User: The target is an M23 family metallopeptidase from Flavobacteriaceae.

Target sequence: MRLHNINTSGKIRECDSHGCGHYGASRGSRMHKGIDFITYDRQPILAPFDCVVNRYGDPYGDGQYKLIEILGVGAYKGYKVKIMYISPLYELNKVIVKGEMLCVADSIAKRYPGITDHVHFEVYFNGKLLDPTKFFKEK

Starting nanobody, numbered sequentially along the chain: QVQLVESGGGLVQAGDSLRLSCAASGRTVRFLYMGWFRQAPGKERERVASIISKGSSTDYADSVKGRFTISRDNAKRTLYLQMNTLKPEDTAVYYCAAIDKKLRRYWGQGTQVTVSS

Predicted complex (target, then binder):
Amino acid sequence: MRLHNINTSGKIRECDSHGCGHYGASRGSRMHKGIDFITYDRQPILAPFDCVVNRYGDPYGDGQYKLIEILGVGAYKGYKVKIMYISPLYELNKVIVKGEMLCVADSIAKRYPGITDHVHFEVYFNGKLLDPTKFFKEK
Amino acid sequence: QVQLVESGGGLVQAGDSLRLSCAASGRTVRFLYMGWFRQAPGKERERVASIISKGSSTDYADSVKGRFTISRDNAKRTLYLQMNTLKPEDTAVYYCAAIDKKLRRYWGQGTQVTVSS
Repeated sequence: MRLHNINTSGKIRECDSHGCGHYGASRGSRMHKGIDFITYDRQPILAPFDCVVNRYGDPYGDGQYKLIEILGVGAYKGYKVKIMYISPLYELNKVIVKGEMLCVADSIAKRYPGITDHVHFEVYFNGKLLDPTKFFKEK
Repeated sequence: QVQLVESGGGLVQAGDSLRLSCAASGRTVRFLYMGWFRQAPGKERERVASIISKGSSTDYADSVKGRFTISRDNAKRTLYLQMNTLKPEDTAVYYCAAIDKKLRRYWGQGTQVTVSS
């Protein structure tokens, strides 16, 4: 199953002074639960599939670097995606179609000097965390 | 406030071309994202084409790629959709959408395109 690219380049963060962007990369006592797409500040981030918004999160408590959580509909029922380090559009349609703009990327380099600007992308199926990488491969 | 108004729809025969326009009126704002969406009776809305202002990146639904071209004229504050080689399957209400730099979304009221056999 192929997901729509969420940004123009589709490039995955390599390694910098704060870690690597691939799924399973070390985070000390934990492993990276998603992949990090390289972004620029305020880059439009697009819906990877037809979806509804499940929730918005504010993990830092200050209205910056929020997350959006979406649930797949139709052929993507049972899929859940979390995208972090974003500013969401709160006036989205009830059903958001694939390729519609969801949010913009925030610049996280302001908080973590030396980090590559990116958004963090996690995918789940029926509550089970998946490696997102295979959903964006062309062939 | 900002309003988007679509025009250029109509009744045409299969194989014909149409050009849709979406004019922005009211307060001047810059858009991050603009797009064309369509909805046929009894079907879900779908994205037809979109353009991201930075780098003028365009993207198309598979069903229209090679036949439709999205473009814009910033001086006229207008988004265009050139629709060539129209098919009956293209029959729908076409909507223009835009998102500004403050993350506000705007929709037009739609224009009907009907393609007869």

Model: Every structure and binding outcome here is computed rather than measured.

User: What happens with Y33I and K54Y? Binder Tyr33 rests against target Leu46 and Met101 and hydrogen-bonds to the Gly99 backbone, while binder Lys54 lies against target Tyr40.

Model: Predicted affinity falls sharply. The nanobody shifts, its Ile33 meeting target Arg42 and Pro44 and its Tyr54 finding no steady partner. The framework loses contacts with target Val95, Val97 and Glu100 and gains others. Tyr33 may help set the orientation, but the two edits cannot be separated.

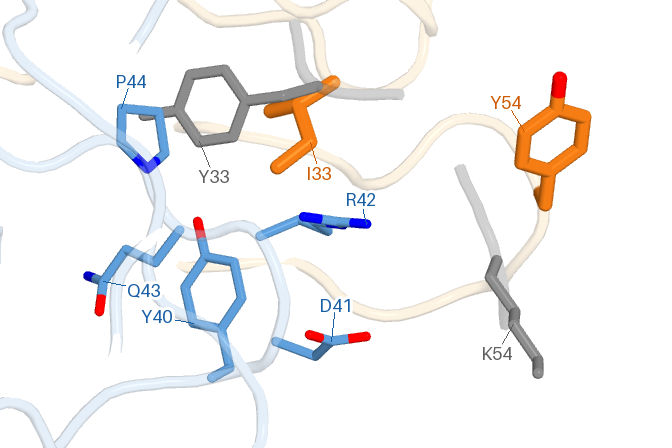
Y33I and K54Y near target Tyr40, Arg42 and Pro44, with the old binder laid onto the new pose, old side chains gray, new ones orange and target residues blue. These views use one predicted model apiece and draw its polar contacts as dashes; the text goes by what most predictions agree on, which may be fewer bonds.

User: What about L32V, K54R, S57T and R105W? Besides Lys54, this replaces the binder's Leu32 and Ser57, which graze the target, and Arg105, which touches target Leu92, hydrogen-bonds to Asn93 and forms a salt bridge with Glu100.

Model: This mutant ranks far worse, with no reliable pose. Tryptophan cannot reproduce arginine's charge pairing, though any of the edits could be responsible.

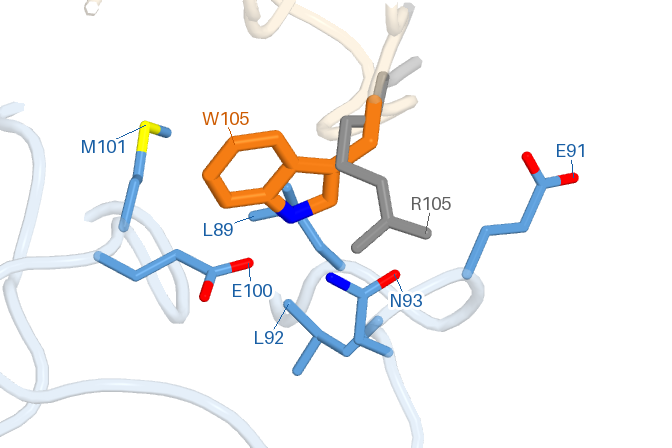
R105W laid onto the parent's pose, near target Leu92, Asn93 and Glu100.

User: And I52L? Binder Ile52 sits against target Pro44.

Model: Computed binding goes down. Leucine still meets Pro44, so the contacts do not explain the loss. Its different branching may fit less comfortably.

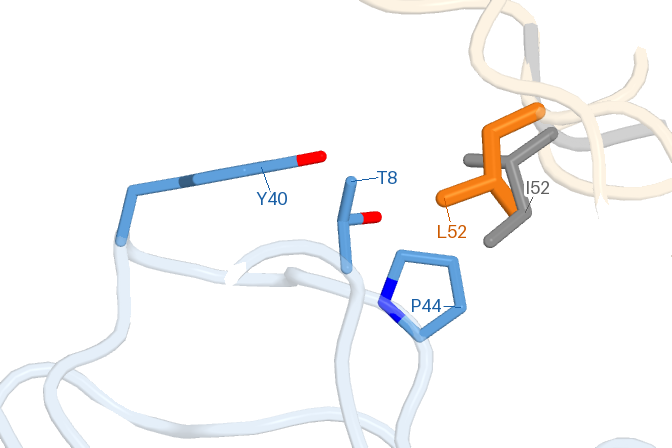
I52L beside target Thr8, Tyr40 and Pro44.

User: How do K54R and R105L fare, replacing the binder's partners for target Tyr40 and for Leu92, Asn93 and Glu100?

Model: Predicted affinity is much lower, and no dependable complex emerges. Leucine's side chain offers neither charge nor hydrogen bonds, which may matter at this polar patch, but K54R could also contribute.

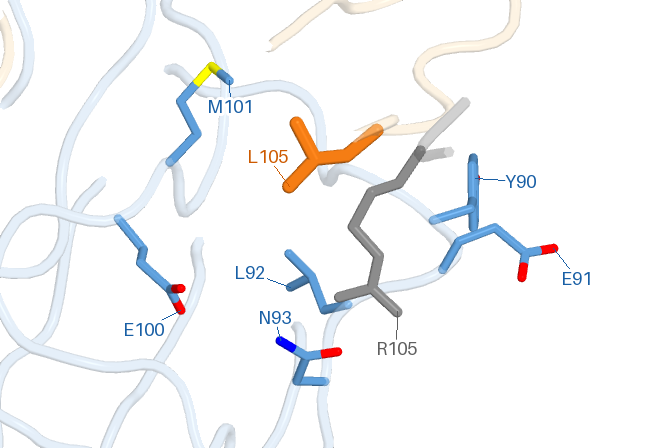
R105L near target Leu92, Asn93 and Glu100.

User: What does I52V do at the contact with target Pro44?

Model: It ranks about the same, so the starting design remains the parent. Valine keeps that contact, and its branching near the backbone, shared with isoleucine, may be why it fares better than leucine. Binder Arg105 switches its salt bridge from target Glu100 to Glu91.

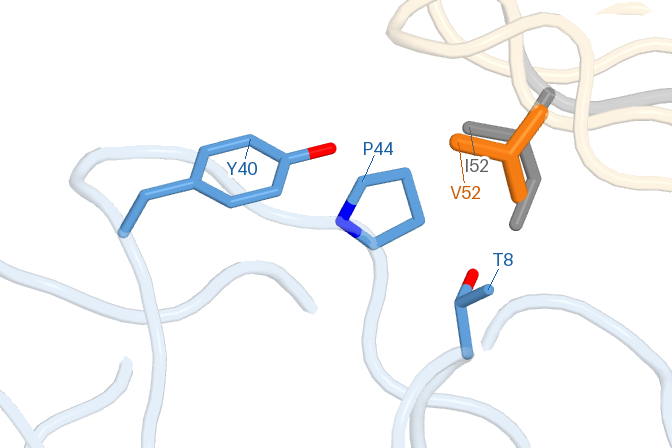
I52V beside target Thr8, Tyr40 and Pro44.

User: And L32Y? Binder Leu32 only brushes target Arg42, Pro44, Met101 and Val104.

Model: This is a far poorer predicted binder. The new ring leans on target Arg42, but binder Tyr33 loses target Leu46 and Gly99, and binder Arg45 loses its hydrogen bond to the target Val95 backbone. The extra bulk probably disturbs how the nanobody sits.

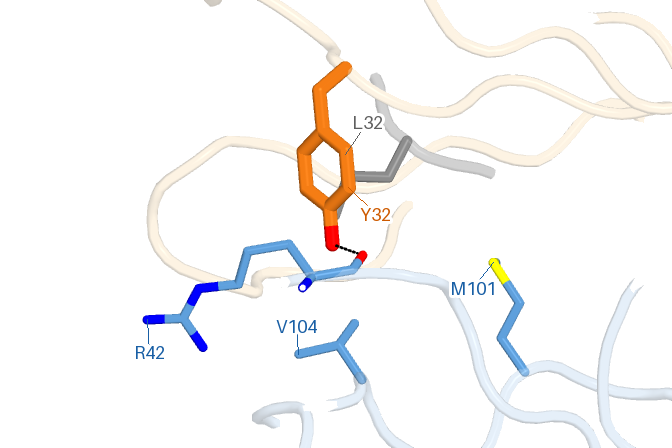
L32Y near target Arg42, Met101 and Val104.

User: What about K101T? Binder Lys101, in CDR3, hydrogen-bonds through its backbone to target Arg42.

Model: Predicted affinity rises, and this mutant becomes the parent. The backbone bond persists, while binder Arg47 loses its hydrogen bond to target His4. No new contact explains the gain, though removing a positive charge near Arg42 may ease repulsion.

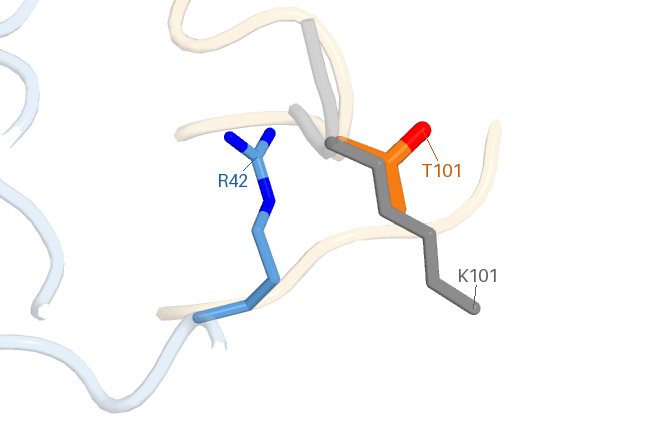
K101T beside target Arg42.

User: How about Y33A and K54I, replacing the binder's ring on target Leu46 and Met101 and its lysine on target Tyr40?

Model: Computed binding goes down steeply, and the pose is uncertain. Alanine can supply neither the ring's packing nor its hydrogen bond to target Gly99, a plausible cause that this pair does not isolate.

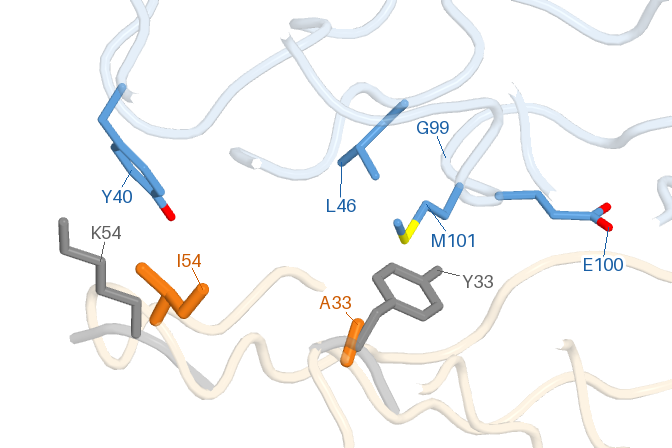
Y33A and K54I laid onto the parent's pose, near target Tyr40, Leu46, Gly99 and Met101.

User: And T58I? Binder Thr58 has no lasting contact with the target.

Model: Predicted affinity is essentially unchanged, and the edit is not kept. Isoleucine finds no partner either, which probably explains the tolerance.

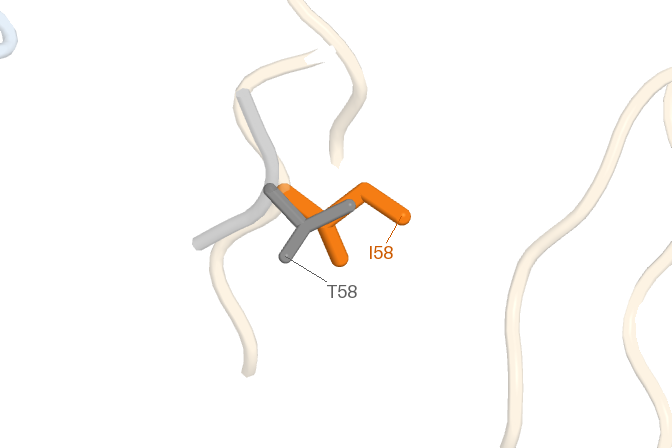
T58I, with no target residue close enough to draw.

User: What does L103P do? In this parent, binder Leu103 touches target Ser87 and Val104 and shares a backbone hydrogen bond with Tyr90.

Model: The mutant ranks worse. Proline touches target Ser87, Pro88, Leu89 and Val104, but the Tyr90 bond disappears, as does the bond from binder Arg105 to target Asn93. Proline has no backbone NH to donate, and the wider packing apparently fails to compensate.

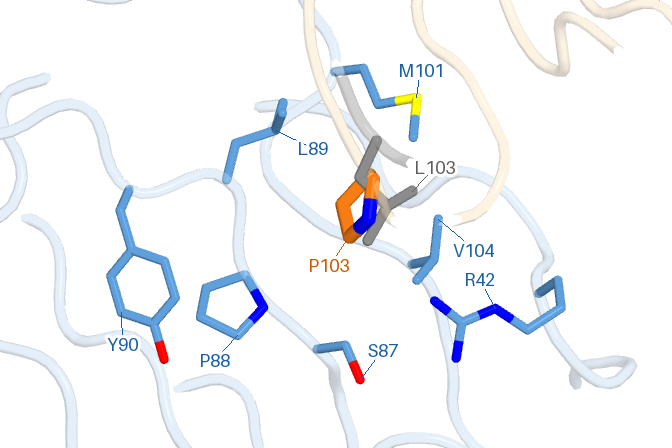
L103P among target Ser87, Pro88, Leu89, Tyr90 and Val104.

User: What about Y33G, K54I, D59A and R105F? Along with binder Tyr33 and Lys54, this replaces Asp59 and Arg105, which hydrogen-bond to target His4 and Asn93, respectively.

Model: Predicted affinity is far lower, with no trustworthy placement. Removing several hydrogen-bonding side chains at once probably costs too much, though no single edit can be blamed.

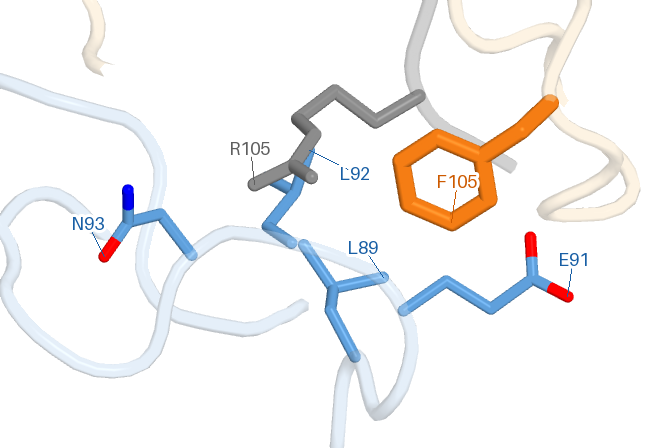
R105F near target Leu89, Glu91, Leu92 and Asn93.

User: And Y33H, I52P, K54R and L103E? The old residues' target partners include Leu46, Pro44, Tyr40 and Val104, in that order.

Model: It is a much poorer predicted binder and settles into no clear pose. Proline might distort CDR2, or glutamate might bring charge into a largely nonpolar patch, but the causes are entangled.

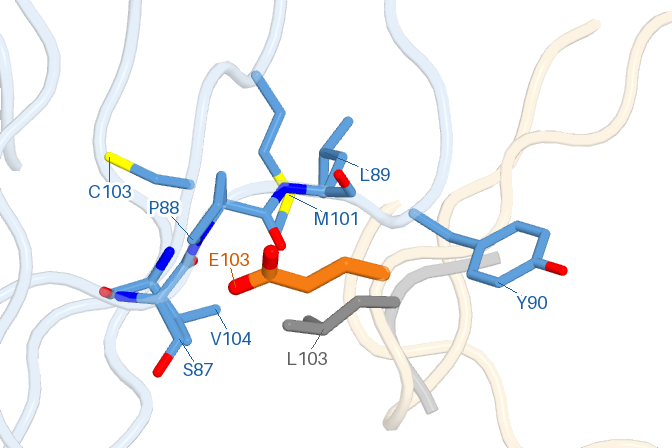
L103E laid onto the parent's pose, near target Ser87, Leu89, Tyr90 and Val104.

User: How does S57G fare? Binder Ser57 just grazes target Thr8.

Model: It ranks far worse. Glycine makes no steady contact, and binder Arg47 regains its bond to target His4, so the contacts do not explain so large a drop. Glycine may make CDR2 too flexible.

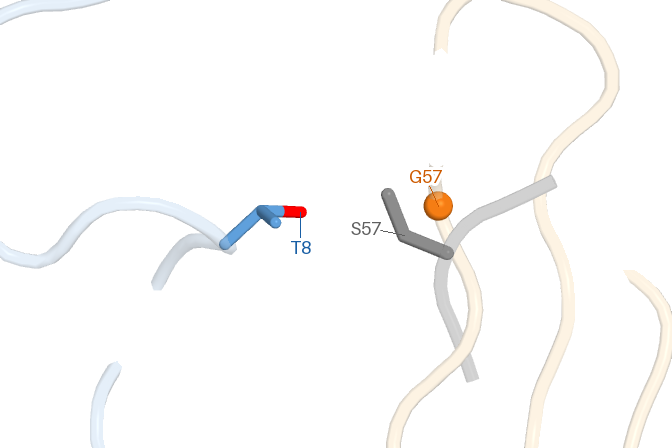
S57G near target Thr8.

User: What about Y33N, D59R, I99G and R105Y? Binder Ile99 lies against target Leu89 and Met101, and the other three hydrogen-bond to target Gly99, His4 and Asn93.

Model: Computed binding goes down a long way, leaving no credible pose. Shrinking binder residues 33 and 99 could uncover the hydrophobic surface around target Met101, although the other edits may share the blame.

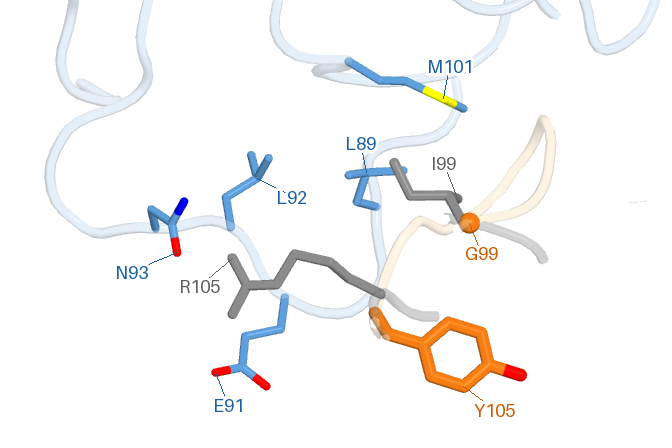
R105Y and I99G laid onto the parent's pose, near target Leu89, Asn93 and Met101.

User: And G55E with K102S? Neither binder Gly55 nor Lys102 touches the target steadily.

Model: Predicted affinity is higher, and both edits join K101T in the parent. Binder Glu55 hydrogen-bonds to target Thr8, Tyr40 and Gln43 and rests against Tyr40, while binder Ser102 stays unengaged. Binder Arg47 also regains target His4. A carboxylate suits those hydroxyl and amide donors, making G55E the likelier contributor, though it is not tested alone.

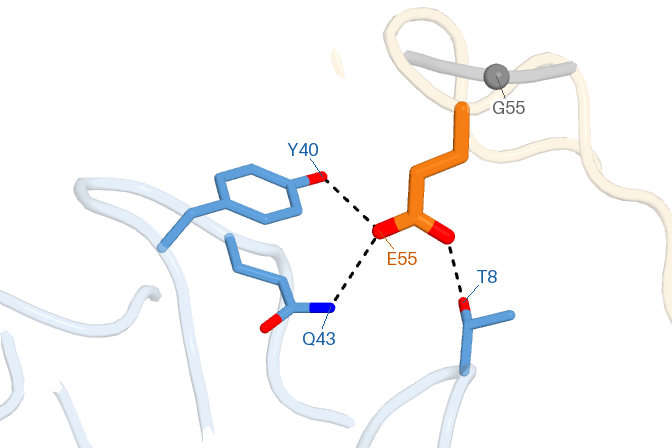
G55E with target Thr8, Tyr40 and Gln43.

User: What happens with S53V, S57Y, T58I and I99V? Binder Ser53 and Thr58 have no steady partners, Ser57 brushes target Thr8, and Ile99 meets target Leu89 and Met101.

Model: Computed binding goes up, and all four edits carry forward. Binder Tyr57 now lies against target Thr8, Val99 keeps isoleucine's partners, and Val53 and Ile58 make no lasting contact. Binder Leu32, Glu55 and Leu103 gain packing against target Met101, Thr8 and Ser87, respectively. The tyrosine may fill space that serine and glycine leave open, but the credit belongs to the set.

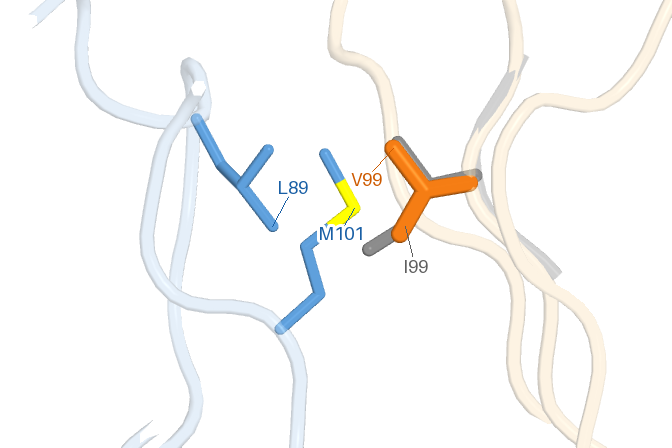
I99V beside target Leu89 and Met101.

User: And R104Y? Binder Arg104 lies against target Tyr90.

Model: Predicted affinity holds about level, so the parent stays. Tyrosine touches the same residue, suggesting that either a long side chain or a ring can provide this packing.

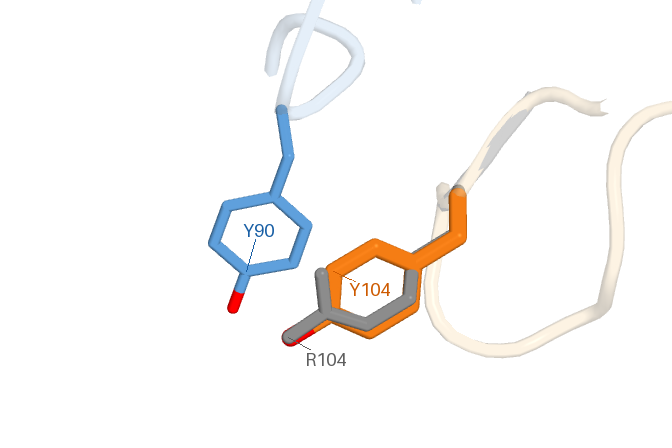
R104Y beside target Tyr90.

User: Which design is best overall?

Model: The one carrying S53V, G55E, S57Y, T58I, I99V, K101T and K102S. It ranks far better than the start, and its interface is predicted with confidence.

Final sequence: QVQLVESGGGLVQAGDSLRLSCAASGRTVRFLYMGWFRQAPGKERERVASIIVKESYIDYADSVKGRFTISRDNAKRTLYLQMNTLKPEDTAVYYCAAVDTSLRRYWGQGTQVTVSS

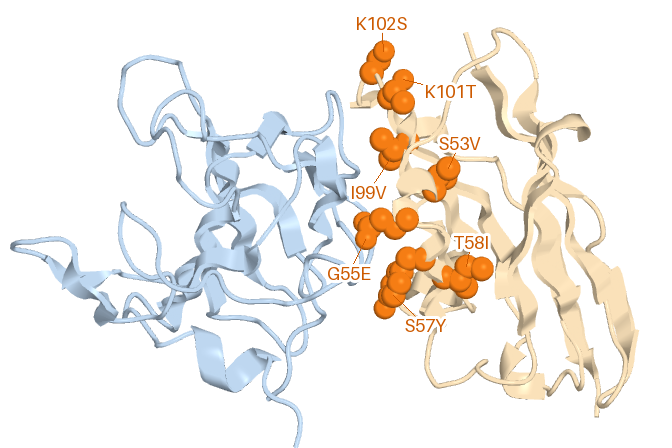
The final complex, with the target pale blue, the binder pale orange and side chains that differ from the start as orange spheres.

User: What does this target want from a binder?

Model: The predictions favor covering the hydrophobic surface of target Leu46, Leu89, Met101 and Val104. The binder does this with Leu32, Tyr33, valine or isoleucine at 99, and Leu103. Its Tyr33 hydroxyl and Leu103 backbone also hydrogen-bond to the target's backbone.

In CDR2, they favor isoleucine or valine at 52 against target Pro44. The best design also has glutamate at 55 for target Thr8, Tyr40 and Gln43, tyrosine at 57 over Thr8, and lysine at 54 along Tyr40, though none of these is tested alone. At binder position 101, near target Arg42, threonine is preferred to lysine.

The framework takes part too, although it is never varied: binder Phe37 and Arg45 meet target Val97 and Glu100, and binder Arg47 reaches target His4. Binder Arg105 supplies a positive charge for target Glu91 and a hydrogen bond for Asn93.

The predictions argue against tyrosine at binder position 32, leucine at 52, glycine at 57 and proline at 103. Every mutant replacing binder Tyr33, Lys54 or Arg105 also ranks far worse. Those edits always come in combinations, but keeping all three residues is the safer choice.